Changing a nanobody against the Sm domain of EDC3

The surface covered by this nanobody lay on the Sm domain of chicken enhancer of mRNA-decapping protein 3 (EDC3). It brought together the target's N-terminus, a stretch from the middle of the chain and a stretch near the C-terminus, mixing hydrophobic side chains with polar groups. All structures and binding effects described here were computed, and none were measured.

Target sequence: MATDWLGSIVSINCGESLGVYQGRVSAVDQVSQTISLTRPFHNGVKCLVPEVTFRAGDITELKILEIP

Starting nanobody: EVQLVESGGRLVRTGGSLRLSCAASGYTSSYYSMGWFRQAPGKEREVVAAIWVDLGLAWYADSVKGRFTISRDNAKNTVYLQMNSLKPEDTAVYYCARGDAGYTSHIDEGGYDYWGQGTQVTVSS

Modelled complex:
């Protein structure tokens, strides 16, 4: 189920122009087709924002790095 | 062993609609993705749509956005492709494919471990 992903550390690849993000899954919204990460890193650098939300249609690759 | 069986392919008119089904049997992992690919005669097989099944999150190729919808019925272990506003260019053998959870790109064939036999969709002009 989608809630089983909450708290997992994942890597999200959005392609070359947007790059790769890593963070802890904080929300999955099947209606809006989005996934959110807290404490996000972008291309290895900590993001200034506390949370980033991605549209599923912009994701080319999703990897689970660590399960809670 | 996972087995995938596509069904629903047939002849339809331009502008028509069709729903494909992909029933999975055998062992299933906790996290997996499903994809629909198509291959027209003389062309390379291409990804059409994909879904991270546990997340319920979907991706679509630009050529089908707004016309095709991938969905799932976990109770039946089945993934669907609803195809609307069909065009002759959509004529192809459609394959469903399954990859175990989250370790490769869901849009590349290499991310899928299991493939169905294919179902023919023909769109007449």
């Amino acid at each position: 189920m989608a809630t089983d992903w909450l708290g997992s550390i994942v890597s999200i690849n959005c392609g070359e122009s947007l790059g790769v993000y890593q963070g802890r899954v904080s929300a999955v919204d099947q209606v809006s087709q989005t996934i959110s990460l807290t404490r996000p890193f972008h291309n290895g650098v900590k993001c200034l924002v506390p949370e980033v939300t991605f549209r599923a249609g912009d994701i080319t690759e999703l990897k689970i790095l660590e399960i809670p | 062993e996972v087995q995938l069986v596509e069904s629903g392919g047939r002849l339809v008119r331009t502008g028509g609609s069709l729903r494909l089904s992909c029933a999975a049997s055998g062992y299933t992992s906790s996290y997996y993705s499903m994809g629909w690919f198509r291959q027209a005669p003389g062309k390379e097989r291409e990804v059409v749509a994909a879904i991270w099944v546990d997340l319920g999150l979907a991706w679509y190729a630009d050529s089908v956005k707004g016309r095709f919808t991938i969905s799932r019925d976990n109770a039946k272990n089945t993934v669907y492709l609803q195809m609307n506003s069909l065009k002759p260019e959509d004529t192809a053998v459609y394959y469903c494919a399954r990859g175990d959870a989250g370790y490769t790109s869901h849009i590349d064939e290499g991310g899928y471990d299991y493939w169905g036999q294919g179902t023919q969709v023909t769109v007449s002009s």

Residues are numbered sequentially along each chain, without an antibody numbering scheme. In the starting design, Y31 of the binder's CDR1 loop lay against target D4, W5 and I64. CDR2 reached all three stretches, while CDR3 met target T60 and E61. Each step was made on the running best, initially this design, and compared with it.

When T104S was introduced, the predicted verdict for binding was essentially no change. This CDR3 threonine only grazed target E61 and L62, and serine, which keeps the hydroxyl but lacks the methyl group, did the same. Binder W59 gained a hydrogen bond to the backbone of target G57, without evident benefit. The starting design remained the running best.

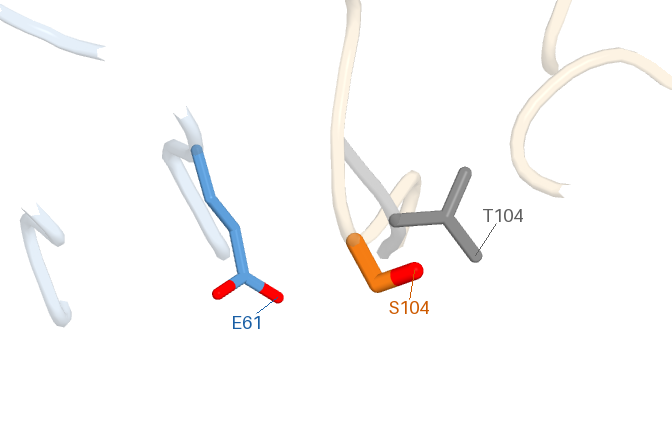
T104S beside target E61, with the old side chain in gray, the new one in orange and the target in blue. Only one of the repeated predictions is pictured each time, with dashes for its possible hydrogen bonds; the text follows the consensus of the predictions, so the two can differ.

In the H106N variant, the modelled bond with the target was about as strong as in the running best. The CDR3 histidine had rested against target T60, whereas asparagine met it through a hydrogen bond between the two backbones. Elsewhere, binder D54 settled against target W5, and binder S105 lost its packing with target E61. These gains and losses may have cancelled, and the change was not kept.

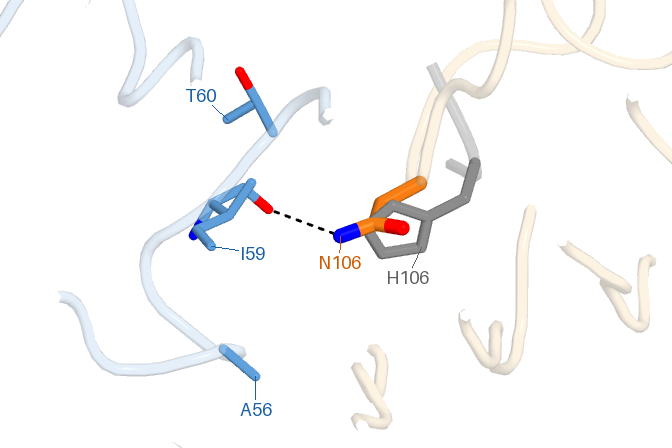
H106N with target A56, I59 and T60.

When it came to L55E, predicted binding got far worse. This CDR2 leucine had nestled against target W5 and V28 while its backbone hydrogen-bonded to target Q30. The variant could not be placed reliably on the target, so its contacts were unknown. A likely cause was the cost of stripping water from a charged carboxylate to set it among hydrophobic side chains. Leucine stayed.

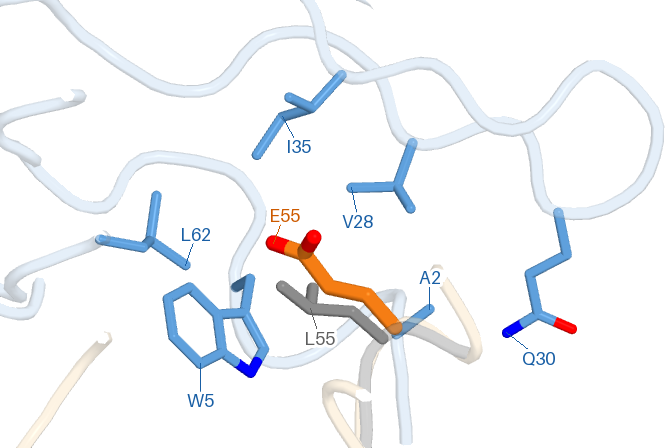
L55E laid onto the earlier design's pose, with target residues including W5, V28 and Q30.

With T104A, the computed verdict was no real change in binding. Threonine had brushed target E61 and L62, alanine brushed only E61, and binder S105 stopped packing against that glutamate. Together with the serine result, this suggested that neither the hydroxyl nor the branched shape of threonine mattered much here. The change was dropped.

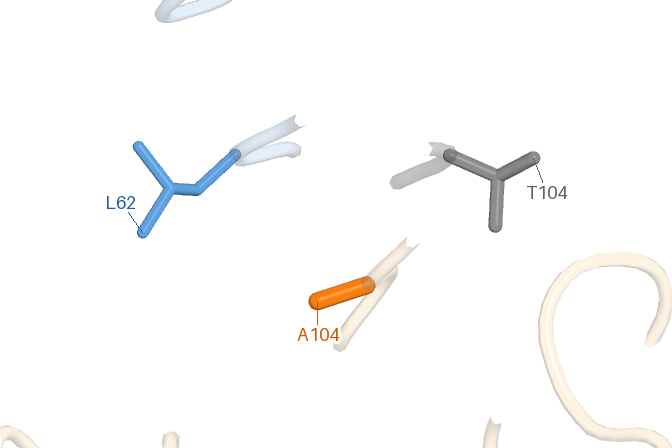
T104A near target L62, with the old binder laid onto the new pose.

In the G102R/Y103R/T104S variant, the predicted hold on the target was stronger than in the running best. In CDR3, G102 had only skimmed target L62, K63 and I64, while arginine packed against I64, as the hydrocarbon part of its long side chain allows. Binder Y103 had lightly touched target E61, L62 and K63, and its replacement grazed only K63. Position 104 kept its faint contacts, and binder H106 gained packing against target I59.

T104S had been neutral alone, which pointed toward the arginines or the combination, but no single change could be credited. All three were carried forward in the new running best.

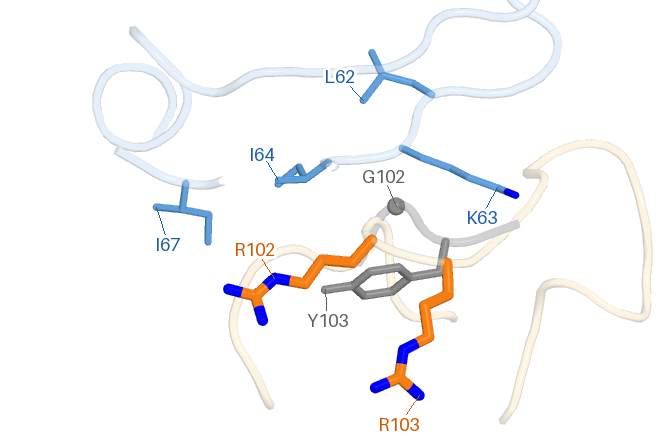
G102R and Y103R with target L62, K63, I64 and I67.

As for Y31R/R102W/I107N, modelled binding got worse. In the running best, the CDR1 tyrosine lay against target W5, I64 and I67. Arginine gave up that hydrophobic cluster and instead leaned on target D4, hydrogen-bonding to its backbone. In CDR3, tryptophan at 102 still packed against target I64, and asparagine at 107 touched target T60 as lightly as isoleucine had. The lost tyrosine packing was the most visible explanation, although the step did not isolate it. None of the changes was kept.

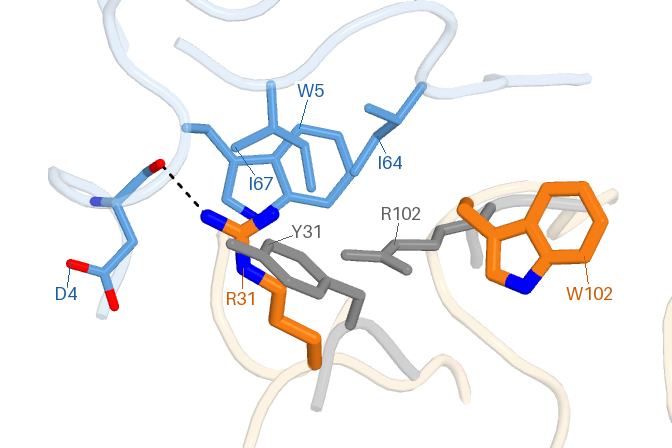
Y31R and R102W with target D4, W5, I64 and I67.

Once L57V was introduced, the predicted verdict was a large impairment of binding. This CDR2 leucine had fitted against target V28, Q33, I35 and A56. Valine retained Q33 and A56 but no longer reached V28 or I35. Both side chains are hydrophobic, but valine is shorter and branches closer to the backbone, so the site appeared to demand a particular reach and shape as well as nonpolar chemistry. Leucine was retained.

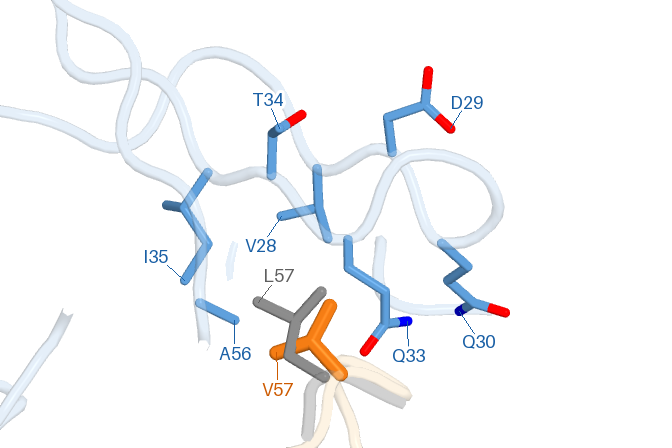
L57V among target residues including V28, Q33, I35 and A56.

In the A101I variant, binding was expected to be about as strong as in the running best. The CDR3 alanine already lay against target W5. Isoleucine preserved that contact, and its backbone formed a hydrogen bond with the backbone of target I64. There seemed to be room for a larger side chain but little reward for it, and alanine stayed.

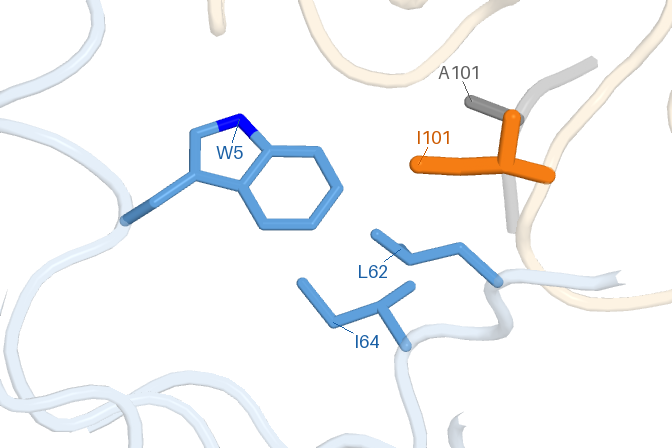
A101I with target W5, L62 and I64.

When it came to Y31R/L55S/S104R, computed binding got much worse. Binder Y31 had packed against target W5, I64 and I67, and binder L55 against target W5 and V28, while binder S104 had only brushed target E61 and L62. No dependable arrangement of the new complex emerged. Replacing two partners of target W5 with polar residues plausibly undermined the hydrophobic patch, in line with the earlier steps at 31 and 55, but the blame could not be divided. The set was discarded.

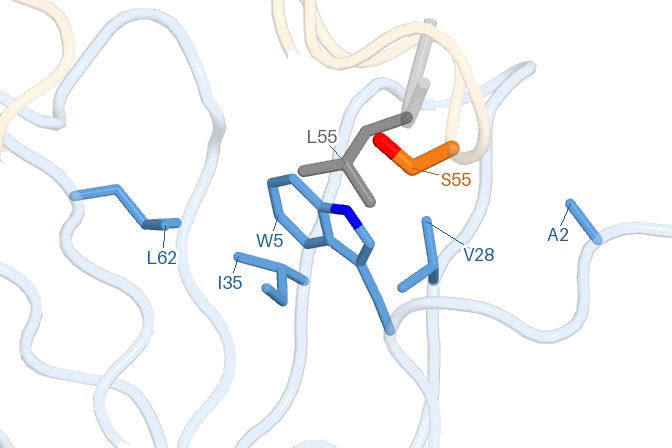
L55S with target A2, W5, V28, I35 and L62.

With G56N/L57Q/W59L, the verdict was a severe impairment of predicted binding. In CDR2, the G56 backbone had hydrogen-bonded to target Q33, L57 had filled the site around target V28 and I35, and W59 had covered target G57. The variant's position on the target was too uncertain to read contacts from. Asparagine allows less backbone freedom than glycine, glutamine brings a polar amide to a largely nonpolar site, and leucine offers less flat surface than tryptophan. Any of these could have contributed, and the running best stood.

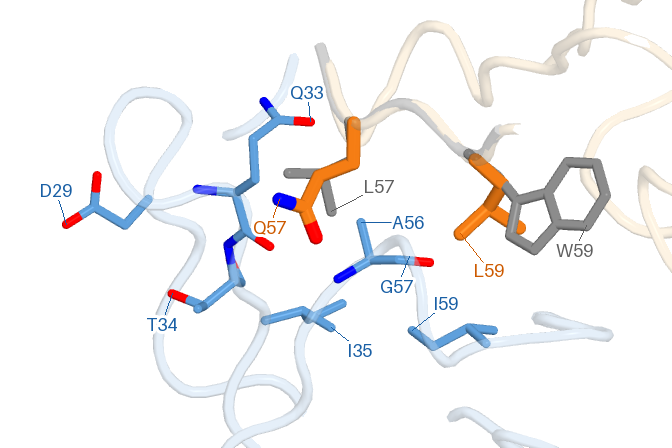
L57Q and W59L laid onto the earlier design's pose, with target residues including Q33, I35, A56 and G57.

In the W52I/L57Y/S105H variant, the modelled association was far weaker than in the running best. Beforehand, W52 of CDR2 lay against target I59 and L62, binder L57 occupied its usual site, and S105 of CDR3 hydrogen-bonded to the backbone of target T60 while resting on target E61. The variant yielded no trustworthy bound structure. Tyrosine may have been too bulky where valine had been too short, but the smaller residue at 52 or the larger one at 105 could also have been responsible. All three changes were left behind.

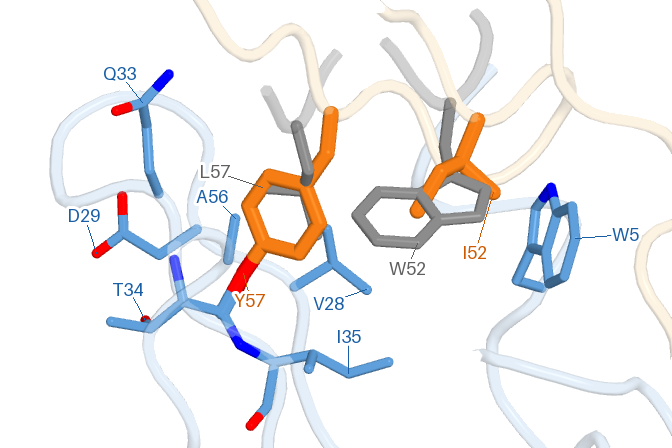
L57Y and W52I with target residues including W5, V28, I35 and A56.

As for A58S, predicted binding stayed about where it was. This CDR2 alanine hydrogen-bonded to target Q33 through its backbone, and so did serine. A main-chain contact can survive a swap between small side chains, which probably explained the indifference. The change was not adopted.

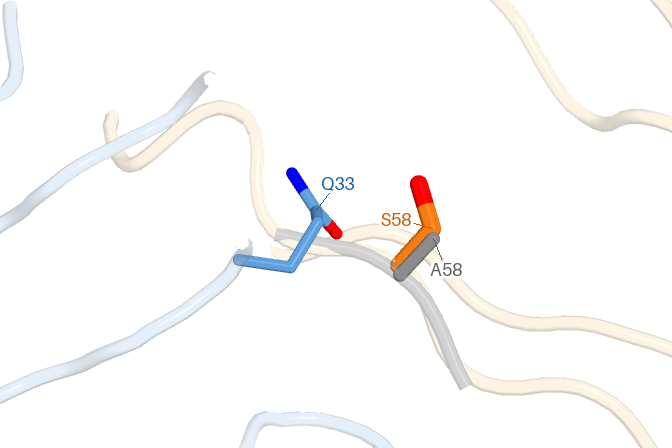
A58S beside target Q33.

When H106T was introduced, the computed verdict for binding was improvement. In the running best, this CDR3 histidine packed against target I59 and T60 and hydrogen-bonded to their backbones. Threonine lay against target E61 instead, a contact that binder S105 gave up. Meanwhile S105 formed a backbone-to-backbone hydrogen bond with target L62, and binder S104 gained a hydrogen bond to target E61.

Threonine favors extended backbones, so it may have helped the loop line up along the target's strand. Simply removing histidine seemed an incomplete explanation, since asparagine had been neutral, albeit in the starting design. H106T joined the running best.

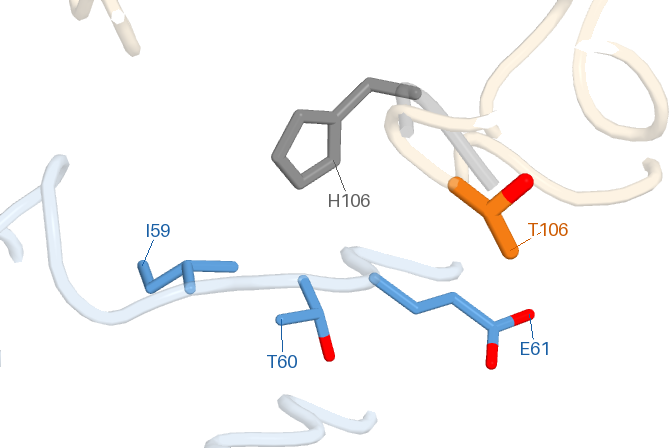
H106T with target I59, T60 and E61.

In the D54G variant, the predicted bond with the target was weaker than in the running best. The CDR2 aspartate had rested against target M1 and shared a backbone hydrogen bond with target A2. Glycine kept that bond but lost the packing. New contacts, from binder S30 to target D4 and W5 and from binder L55 to target I35, did not make up the difference. The missing side chain or glycine's extra flexibility may have been the cost, and aspartate stayed.

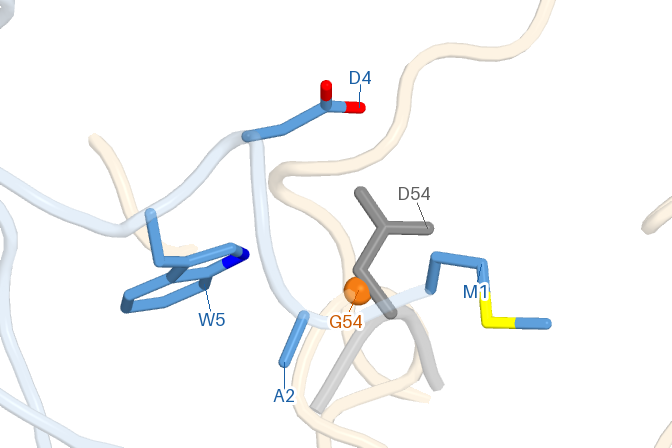
D54G with target M1, A2, D4 and W5.

When it came to E109P, modelled binding remained roughly level. Neither residue at this CDR3 position made lasting contact with the target. Nearby, binder S104 and T106 lost their contacts with target E61, and binder S105 lost its backbone hydrogen bond with target L62, perhaps because proline reshaped the loop. The contacts did not explain why these losses carried no clear penalty. The change was not kept.

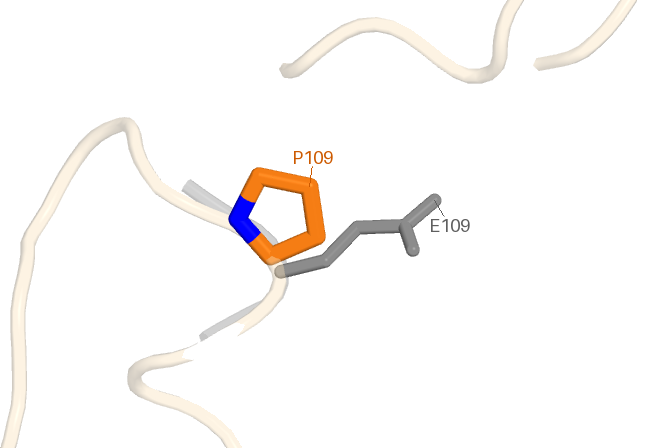
E109P, with no target residue close enough to be drawn.

With L55E introduced again, now on the updated running best, the predicted verdict was a large impairment of binding. Leucine had still been lying against target W5 and V28, with its backbone bonded to target Q30, and glutamate again left the binder without a reliable placement. The intervening CDR3 changes apparently could not offset a charge in this hydrophobic patch, so leucine remained.

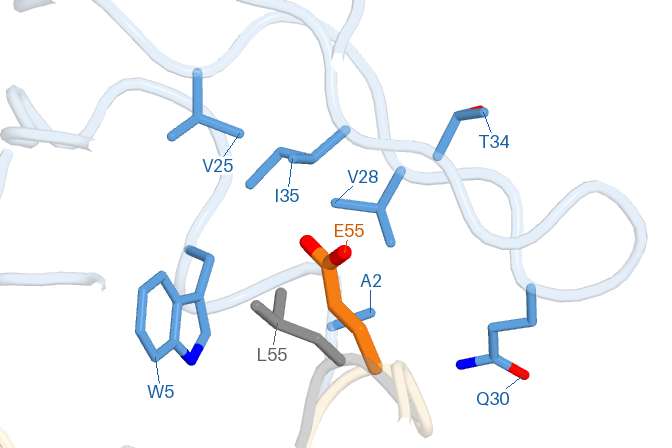
L55E laid onto the earlier design's pose, with target residues including W5, V25, V28 and Q30.

In the D108E variant, computed binding was stronger than in the running best. Neither aspartate nor glutamate at this CDR3 position touched the target consistently, so the contacts did not explain the gain. Glutamate carries the same charge on a slightly longer side chain, and an indirect effect on the loop was possible but unproven. The change was carried forward.

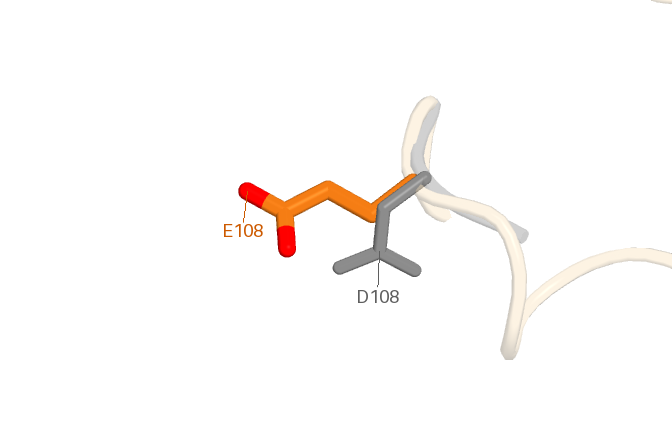
D108E, with no target residue near enough to be shown.

The best design overall carried G102R/Y103R/T104S/H106T/D108E, all in CDR3. It was predicted to bind far better than the starting nanobody, and its interface was modelled with confidence.

Final nanobody: EVQLVESGGRLVRTGGSLRLSCAASGYTSSYYSMGWFRQAPGKEREVVAAIWVDLGLAWYADSVKGRFTISRDNAKNTVYLQMNSLKPEDTAVYYCARGDARRSSTIEEGGYDYWGQGTQVTVSS

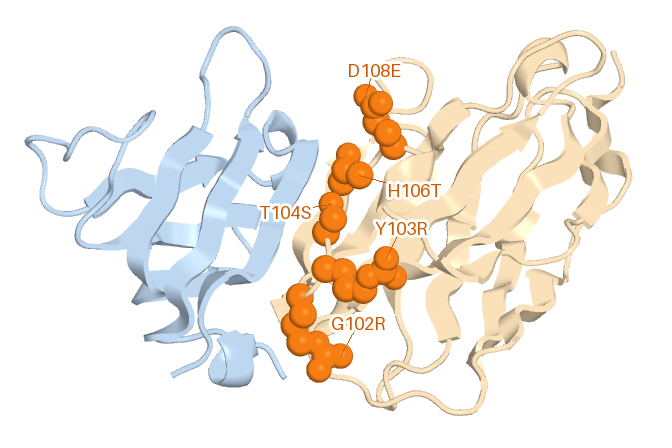
The whole final complex, with the target in pale blue, the binder in pale orange and the side chains that differ from the start as orange spheres.

The predictions favored a binder that covered this target's hydrophobic surface with closely fitting side chains. The clearest cases were leucine at binder position 55, against target W5 and V28, and leucine at 57, reaching target V28 and I35. Around them, binder Y31 covered target W5, I64 and I67, binder W52 met target I59 and L62, and binder W59 lay over target G57. These aromatic residues looked worth keeping, though they were changed only in combinations. Backbone hydrogen bonds from CDR2 to target A2, Q30 and Q33 completed this part of the interface.

In CDR3, the predictions favored small hydroxyl-bearing residues at 104 to 106, in a loop hydrogen-bonded along target T60 to L62, with binder I107 against target T60. Alanine sufficed at 101, the arginines at 102 and 103 were supported only as part of a group, and glutamate was preferred to aspartate at 108 for no visible reason. The predictions argued against a negative charge at 55, a shorter side chain at 57 and glycine at 54. Less directly, they also disfavored serine at 55, polar or bulky replacements at 57 and arginine at 31.